Student: A tryptophan stands out on the helical side of this site on epoxide hydrolase EphG, from Actinomycetes, amid leucines, valines and phenylalanines.

The target is: MTASTRTEPATVVVEFLNALARYDVDAALDLVTEDLAYTNVSLPTIHGRERLRKLAVPVLRPGRMGFGVHNHHVAADGDVVLTDRTDELRFGRFAARFWVYGRFVVRDGRIAVWRDSFDWADITVGVVRGLLGIALPSLNRKMP

The starting 64-residue minibinder is: SDEDLKEIIRLMEELADAMQNGASPEEIRRLAEKLKDQGSKTDVPEIYGAAFFFAYIAEAMAFQ

Folding the sequences together gives this model.
Amino acid sequence: MTASTRTEPATVVVEFLNALARYDVDAALDLVTEDLAYTNVSLPTIHGRERLRKLAVPVLRPGRMGFGVHNHHVAADGDVVLTDRTDELRFGRFAARFWVYGRFVVRDGRIAVWRDSFDWADITVGVVRGLLGIALPSLNRKMP
Amino acid sequence: SDEDLKEIIRLMEELADAMQNGASPEEIRRLAEKLKDQGSKTDVPEIYGAAFFFAYIAEAMAFQ
């Protein structure tokens, strides 16, 4: 019996985020478990790959909302992956850029837990600077 | 106008505070509706889009 080559947990997480950044929701969701638990701080957990698909597909499309990500650091401790990121959400000339720490648990080569931690005040500043940046781009935060 | 943008920003701050402090889904919806209404008054599509998107995400997350 040939054992499957195990993809490193950090590689799975980075590819997941990159797939979202290239609008490939199906590729991204092939990298998560059916019972994915997706949590954004303070808010209730979204349970299930298909619920996340329903939220993402109508929105994450060229000409609608775009996602960007820069991983400053990615560290793995066994199946747990920690990311220090700047994320970007775009719509037309608007781009909100904000700081996120992510915790992922990878199980059998797929993400089972995705928990993003961020400060709603920081996201608000990112949105406000994104709004000002529509008129004058230098007022916006920069994407690394 | 400058006053419309200031009100959009104020509503975003209020909604963000509510989300940070674990406000009820109904309160988050109320604030989100105010933000969408205020955003709809601008003639800049990106500003309206930003307001609508912020409100949409807040509601979607609160009612999970």

How are mutations in the binder judged?

Tutor: Every structure and outcome here is computed rather than measured, with binding predicted from a model's assessment of the interface. Each candidate is compared with the working design, the best so far.

Student: What comes of Ala16Gly/Ala50Gly/Phe53Trp?

Tutor: It is predicted to be harmless, but no gain. Helices 1 and 3 each lose a methyl group, and helix 3 gains a larger ring. Neither this candidate nor the start can be placed reliably on the target, and the start remains the working design.

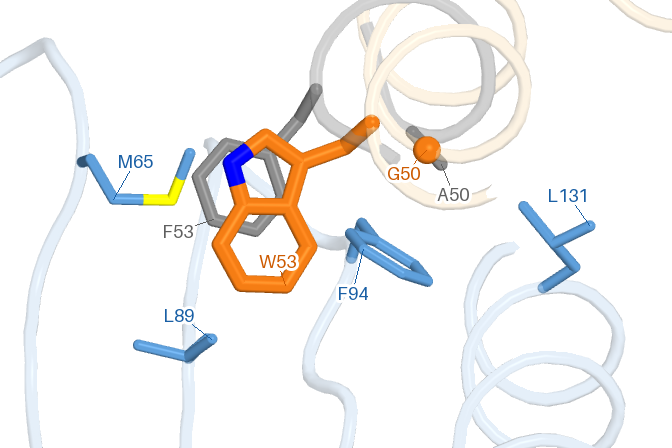
Phe53Trp and Ala50Gly, old side chains gray and new orange, with target Met65, Leu89, Phe94 and Leu131 in blue. Only one of the repeated predictions is pictured each time, with dashes for its possible hydrogen bonds; the description keeps to bonds found in a majority of the models.

Student: And Met19Tyr/Glu46Ile/Ile47Val?

Tutor: That is expected to reduce affinity. Helix 1 gains an aromatic, while helix 3 loses a charge and a little bulk. There are no dependable contacts to explain the loss.

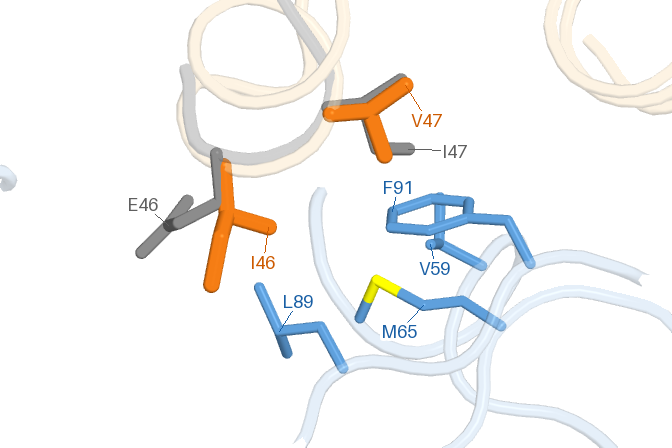
Glu46Ile and Ile47Val with target Val59, Met65, Leu89 and Phe91, the old binder overlaid on the new pose.

Student: What about Phe53Trp alone?

Tutor: Predicted affinity stays about level, so it is not kept. The indole rests against target Val59 and Met65, but reaching that hydrophobic patch brings no evident benefit.

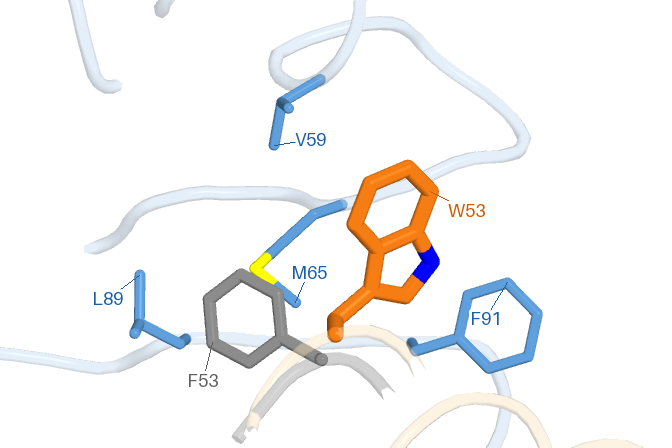
Phe53Trp with target Val59, Met65, Leu89 and Phe91.

Student: Met19Leu?

Tutor: It is predicted to be harmless, nothing more. A branched side chain replaces a flexible one in helix 1, and the binder's placement stays uncertain.

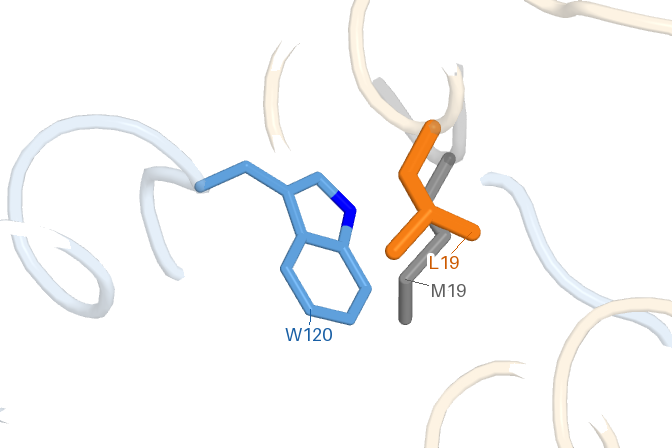
Met19Leu with target Trp120.

Student: How does Ala16Gly/Glu46Lys/Ala62Thr fare?

Tutor: The combination is predicted to be harmful. It reverses a charge in helix 3 and trades two alanines for poorer helix formers, but without a trustworthy pose the cause is open.

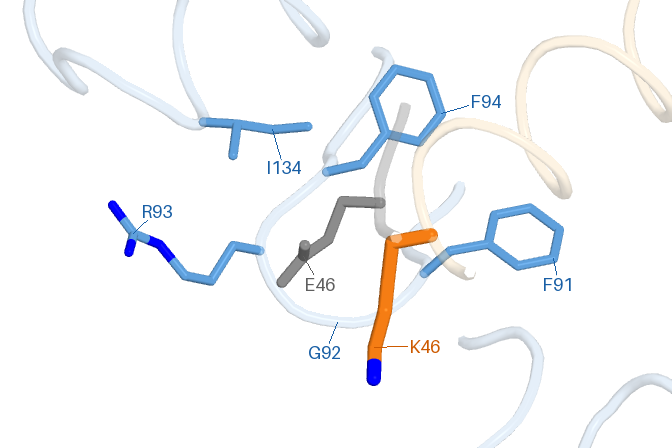
Glu46Lys with target Phe91, Gly92, Arg93, Phe94 and Ile134.

Student: Met12Trp/Glu46Ile/Gly49Val/Met61Phe?

Tutor: Reduced affinity is expected. The extra hydrophobic bulk on helices 1 and 3 yields no clear binding arrangement.

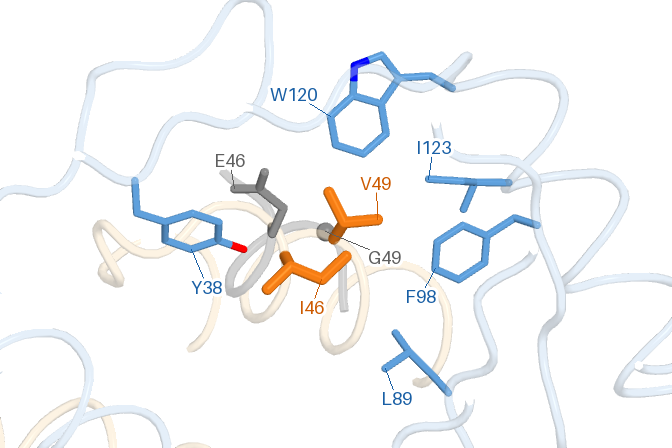
Glu46Ile and Gly49Val with target Tyr38, Leu89, Phe98 and Trp120, the old binder overlaid on the new pose.

Student: And Glu13Tyr/Ala50Gly/Phe53Met?

Tutor: The prediction is neutral. Helix 1 gains a ring and helix 3 loses one, with their contacts still unresolved.

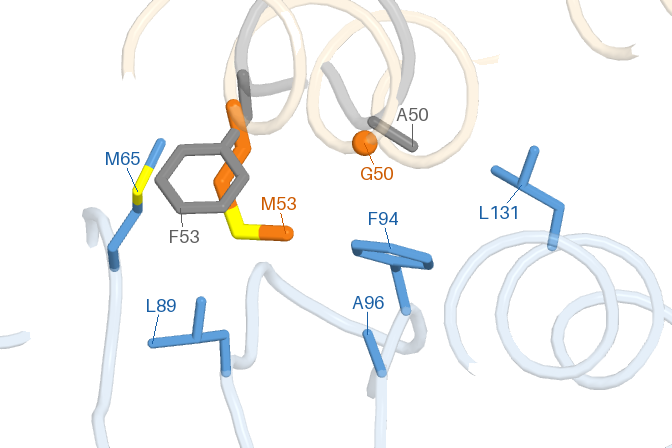
Phe53Met and Ala50Gly with target Met65, Leu89, Phe94 and Leu131.

Student: What does Gln20Arg do?

Tutor: Little change in affinity is expected. A positive charge late in helix 1 does not settle where the binder sits.

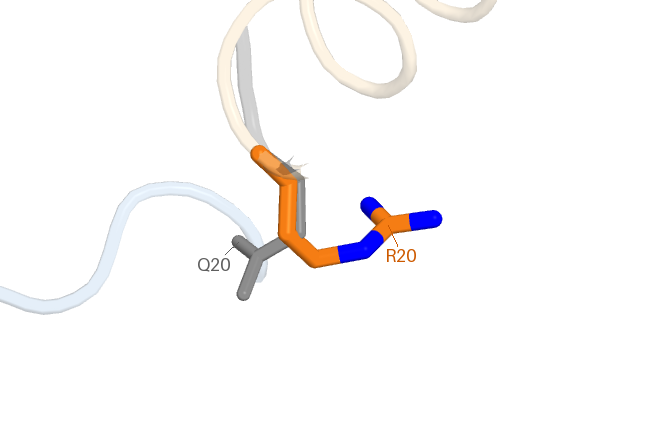
Gln20Arg, the old binder overlaid on the new pose, with no target residue near enough to draw.

Student: Gln20Val/Phe53Trp/Met61Tyr?

Tutor: These are predicted to be harmless, without helping. Even with bulkier aromatics on helix 3, the docking remains doubtful.

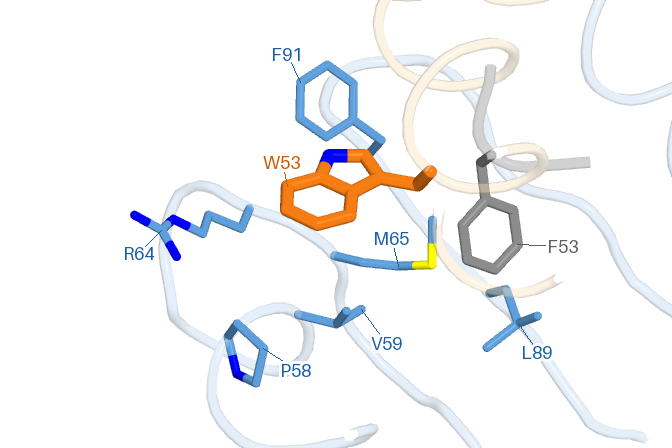
Phe53Trp with target Pro58, Val59, Arg64, Met65, Leu89 and Phe91.

Student: How about Met19Trp/Glu46Tyr/Met61Tyr?

Tutor: It is predicted to be harmful, with no reliable contacts to say why. Every candidate replacing binder Glu46 has fallen behind, which suggests the glutamate matters, although each carries other mutations too.

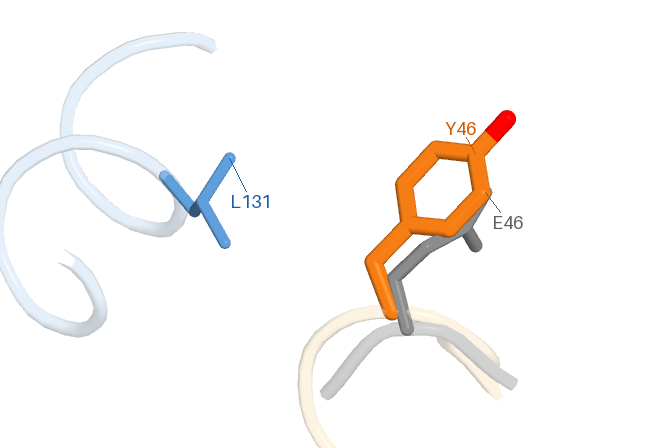
Glu46Tyr with target Leu131, the old binder overlaid on the new pose.

Student: And Ile9Glu?

Tutor: This mutation is expected to reduce affinity. A carboxylate may be unwelcome on that part of helix 1, though no firm pose shows it. The start is still the working design.

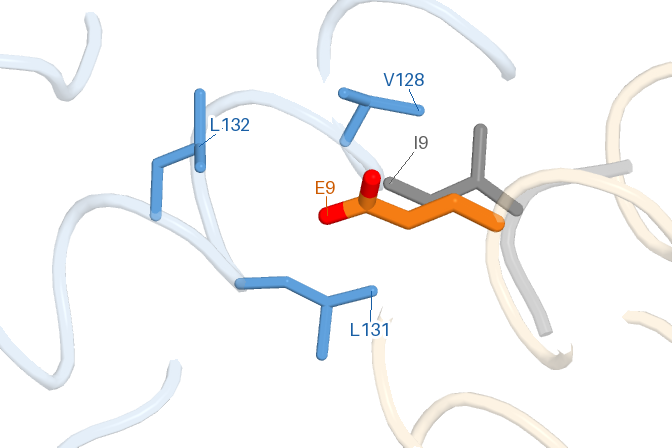
Ile9Glu with target Val128, Leu131 and Leu132.

Student: What happens with Met19Leu/Gln20Lys/Ile57Leu/Met61His?

Tutor: It is predicted to be helpful and becomes the working design. The binder now has a credible pose, with Leu19, Leu57 and His61 gathered around target Trp120. Leu57 also meets target Leu43 and Phe118. His61 hydrogen bonds to Trp120 and lies against target Ser42, with a hydrogen bond between their backbones. Binder Lys20 makes no lasting contact.

Leucines suit the indole's nonpolar surface, and histidine offers both a ring and polarity. Met19Leu alone is neutral, so the gain presumably needs something from the others, but none is isolated.

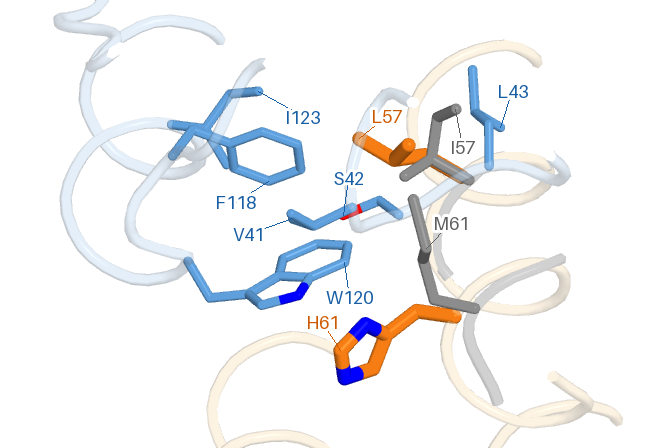
Met61His and Ile57Leu with target Ser42, Leu43, Phe118 and Trp120, the old binder overlaid on the new pose.

Student: What does Ala16Gly do on that design?

Tutor: It is expected to enhance affinity greatly, and is carried forward. The helix 1 alanine presses against target Thr124, whereas glycine only grazes it. Binder Met12 gains target Val128, while binder Phe54 and Leu57 lose target Val127 and Leu43, respectively. Glycine usually costs helix stability, but removing the methyl may let this helix settle better against the target's. Earlier candidates containing it show no gain, perhaps because they lack a defined interface to refine.

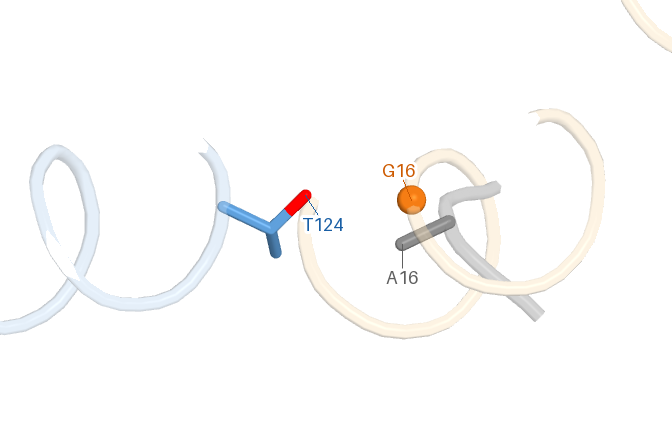
Ala16Gly with target Thr124.

Student: And Glu46Asp?

Tutor: That is predicted to be very harmful. Both acids form a salt bridge with target Arg93, hydrogen bond to its backbone, and touch target Gly92 and Ile134. Aspartate, one methylene shorter, loses target Phe91 and Phe94, although binder Phe54 regains Val127. Charge alone seems insufficient: glutamate's length probably lets it lie against the rings while reaching the arginine.

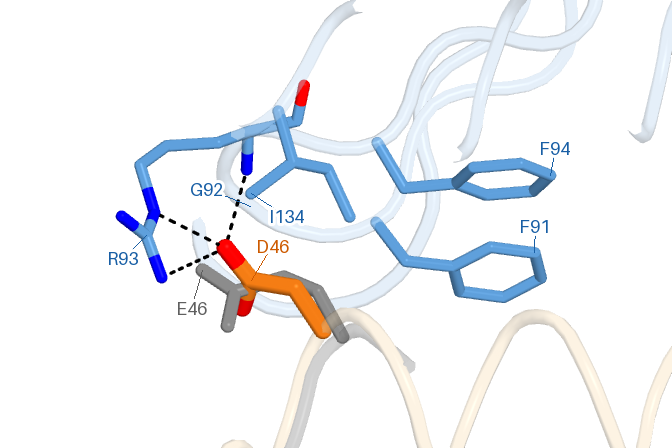
Glu46Asp with target Phe91, Gly92, Arg93, Phe94 and Ile134.

Student: What about Ile47Thr/Ala50Gly/Ala58Gly/Gln64Asn?

Tutor: A large reduction in affinity is expected, and the pose becomes uncertain. In the working design, Ile47 and Ala50 of helix 3 cover target Leu131, Ala50 also meets target Phe94, Ala58 skims Trp120, and the terminal Gln64 rests on target Pro44. Shrinking them all probably strips away packing and loosens the helix, but the blame cannot be divided.

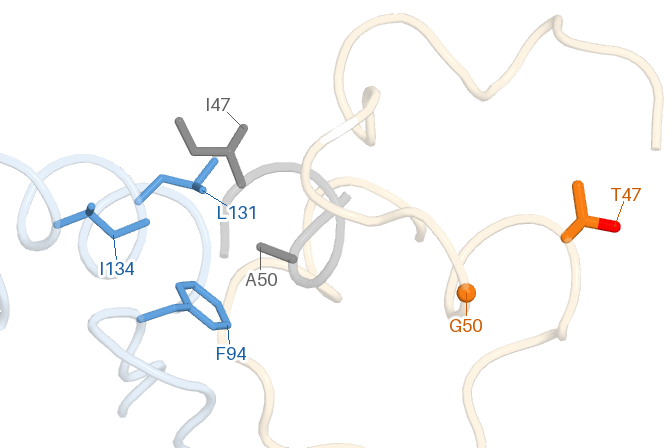
Ile47Thr and Ala50Gly with target Phe94, Leu131 and Ile134, the candidate overlaid on the earlier pose.

Student: His61Val?

Tutor: It is predicted to be strongly harmful. Valine still touches target Ser42 and Trp120, but histidine's hydrogen bond to the Ser42 backbone is gone. Binder Leu5 also loses target Leu131, and Gln64 loses Pro44. That polar link may anchor the end of helix 3.

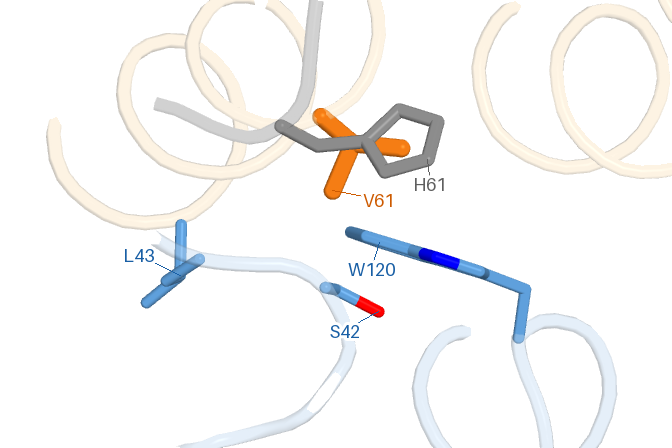
His61Val with target Ser42, Leu43 and Trp120.

Student: How does Met12Thr/Phe53Trp/Ala58Gly fare?

Tutor: Enhanced affinity is expected, so all three enter the working design. Where binder Phe53 reaches only target Leu89, tryptophan spans Leu89, Phe98 and Val127. In helix 1, Thr12 keeps target Val127 and Val128 but gives up Leu131, which binder Ile9 picks up. Gly58, like the alanine, hardly brushes Trp120. Binder Glu13 gains Val128, and Phe54 regains Val127.

The broader ring plausibly fills a hydrophobic hollow between the target's strands and helix. Yet Phe53Trp is neutral on the starting design, so any benefit seems to depend on context, and the credit stays shared.

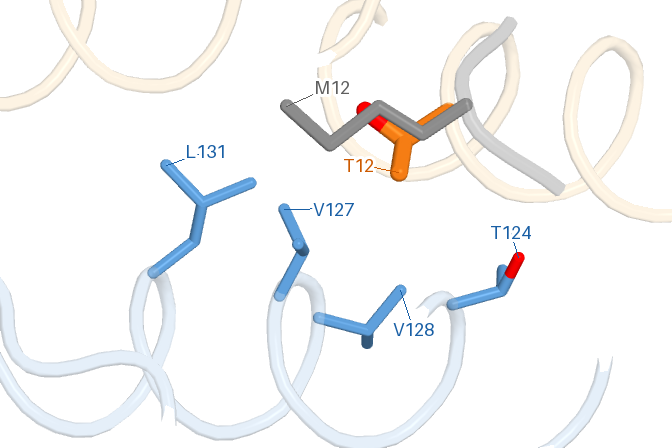
Met12Thr with target Thr124, Val127, Val128 and Leu131.

Student: And Trp53Ile?

Tutor: This is expected to reduce affinity sharply. Isoleucine touches target Phe91 instead of Leu89, Phe98 and Val127. Binder Glu46 loses Phe91, Phe54 loses Trp120, and His61 loses its Ser42 hydrogen bond while gaining target Leu43. A small branched hydrophobe apparently cannot stand in for the wide, flat ring.

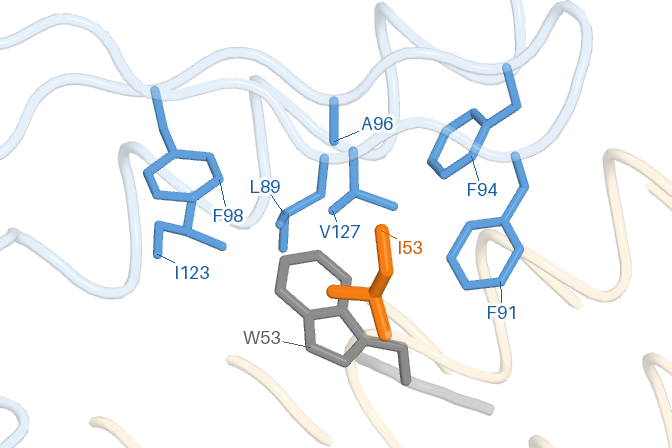
Trp53Ile with target Leu89, Phe91, Phe98 and Val127.

Student: What comes of Glu13Asp/Leu19Phe/Phe54Ala/Gly58Ser?

Tutor: Together they are predicted to be very harmful. None of the new residues holds a contact, whereas Glu13 meets target Val128, Leu19 meets Trp120, and Phe54 spans Trp120, Thr124 and Val127. The binder shifts: its Ser40 and Thr42 make backbone hydrogen bonds to target Arg64, and its Pro45 meets target Gly92. Binder Leu5 and Ile9 leave Leu131, and Ile9 leaves Val128 too. Losing the Phe54 ring is a plausible cause, though it is not tested alone.

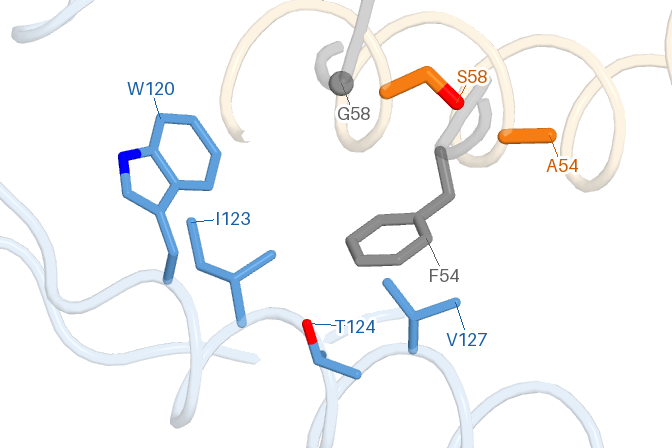
Phe54Ala and Gly58Ser with target Trp120, Ile123, Thr124 and Val127.

Student: Which design comes out best overall?

Tutor: The one carrying Met12Thr/Ala16Gly/Met19Leu/Gln20Lys/Phe53Trp/Ile57Leu/Ala58Gly/Met61His. Its predicted binding is far better than the start's, and its interface is modelled with confidence.

Its sequence is: SDEDLKEIIRLTEELGDALKNGASPEEIRRLAEKLKDQGSKTDVPEIYGAAFWFAYLGEAHAFQ

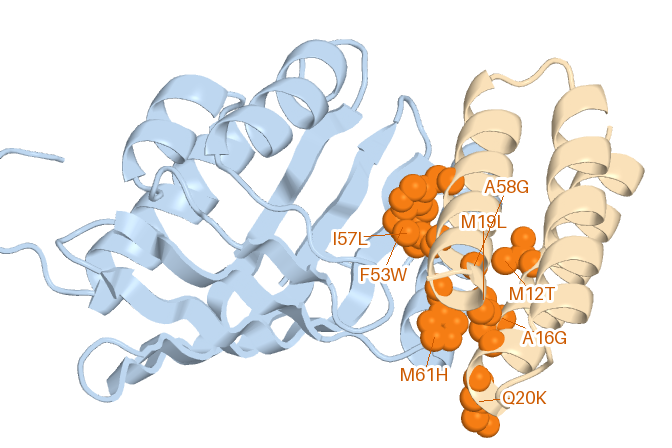
The whole final complex, target pale blue and binder pale orange, with side chains that differ from the start as orange spheres.

Student: So what does this target want from a binder?

Tutor: The predictions favor a hydrophobic face on two helices, with polar anchors at its ends. On binder helix 1, Leu5, Ile9 and Thr12 cover the target's valines and leucines, with tiny Gly16 opposite target Thr124. Binder Leu19, Phe54 and Leu57 surround target Trp120, Ile47 and Ala50 cover target Leu131, and a broad aromatic at 53 bridges target Leu89, Phe98 and Val127. The anchors are a long acid at 46 for target Arg93 and its neighboring phenylalanines, and histidine at 61 for the backbone of target Ser42.

They disfavor shortening Glu46, an acid at 9, isoleucine at 53 and valine at 61. Grouped mutations that trim positions 47 and 50, or 54, also fare badly, so the benefit of glycine at 16 is no general case for smaller side chains.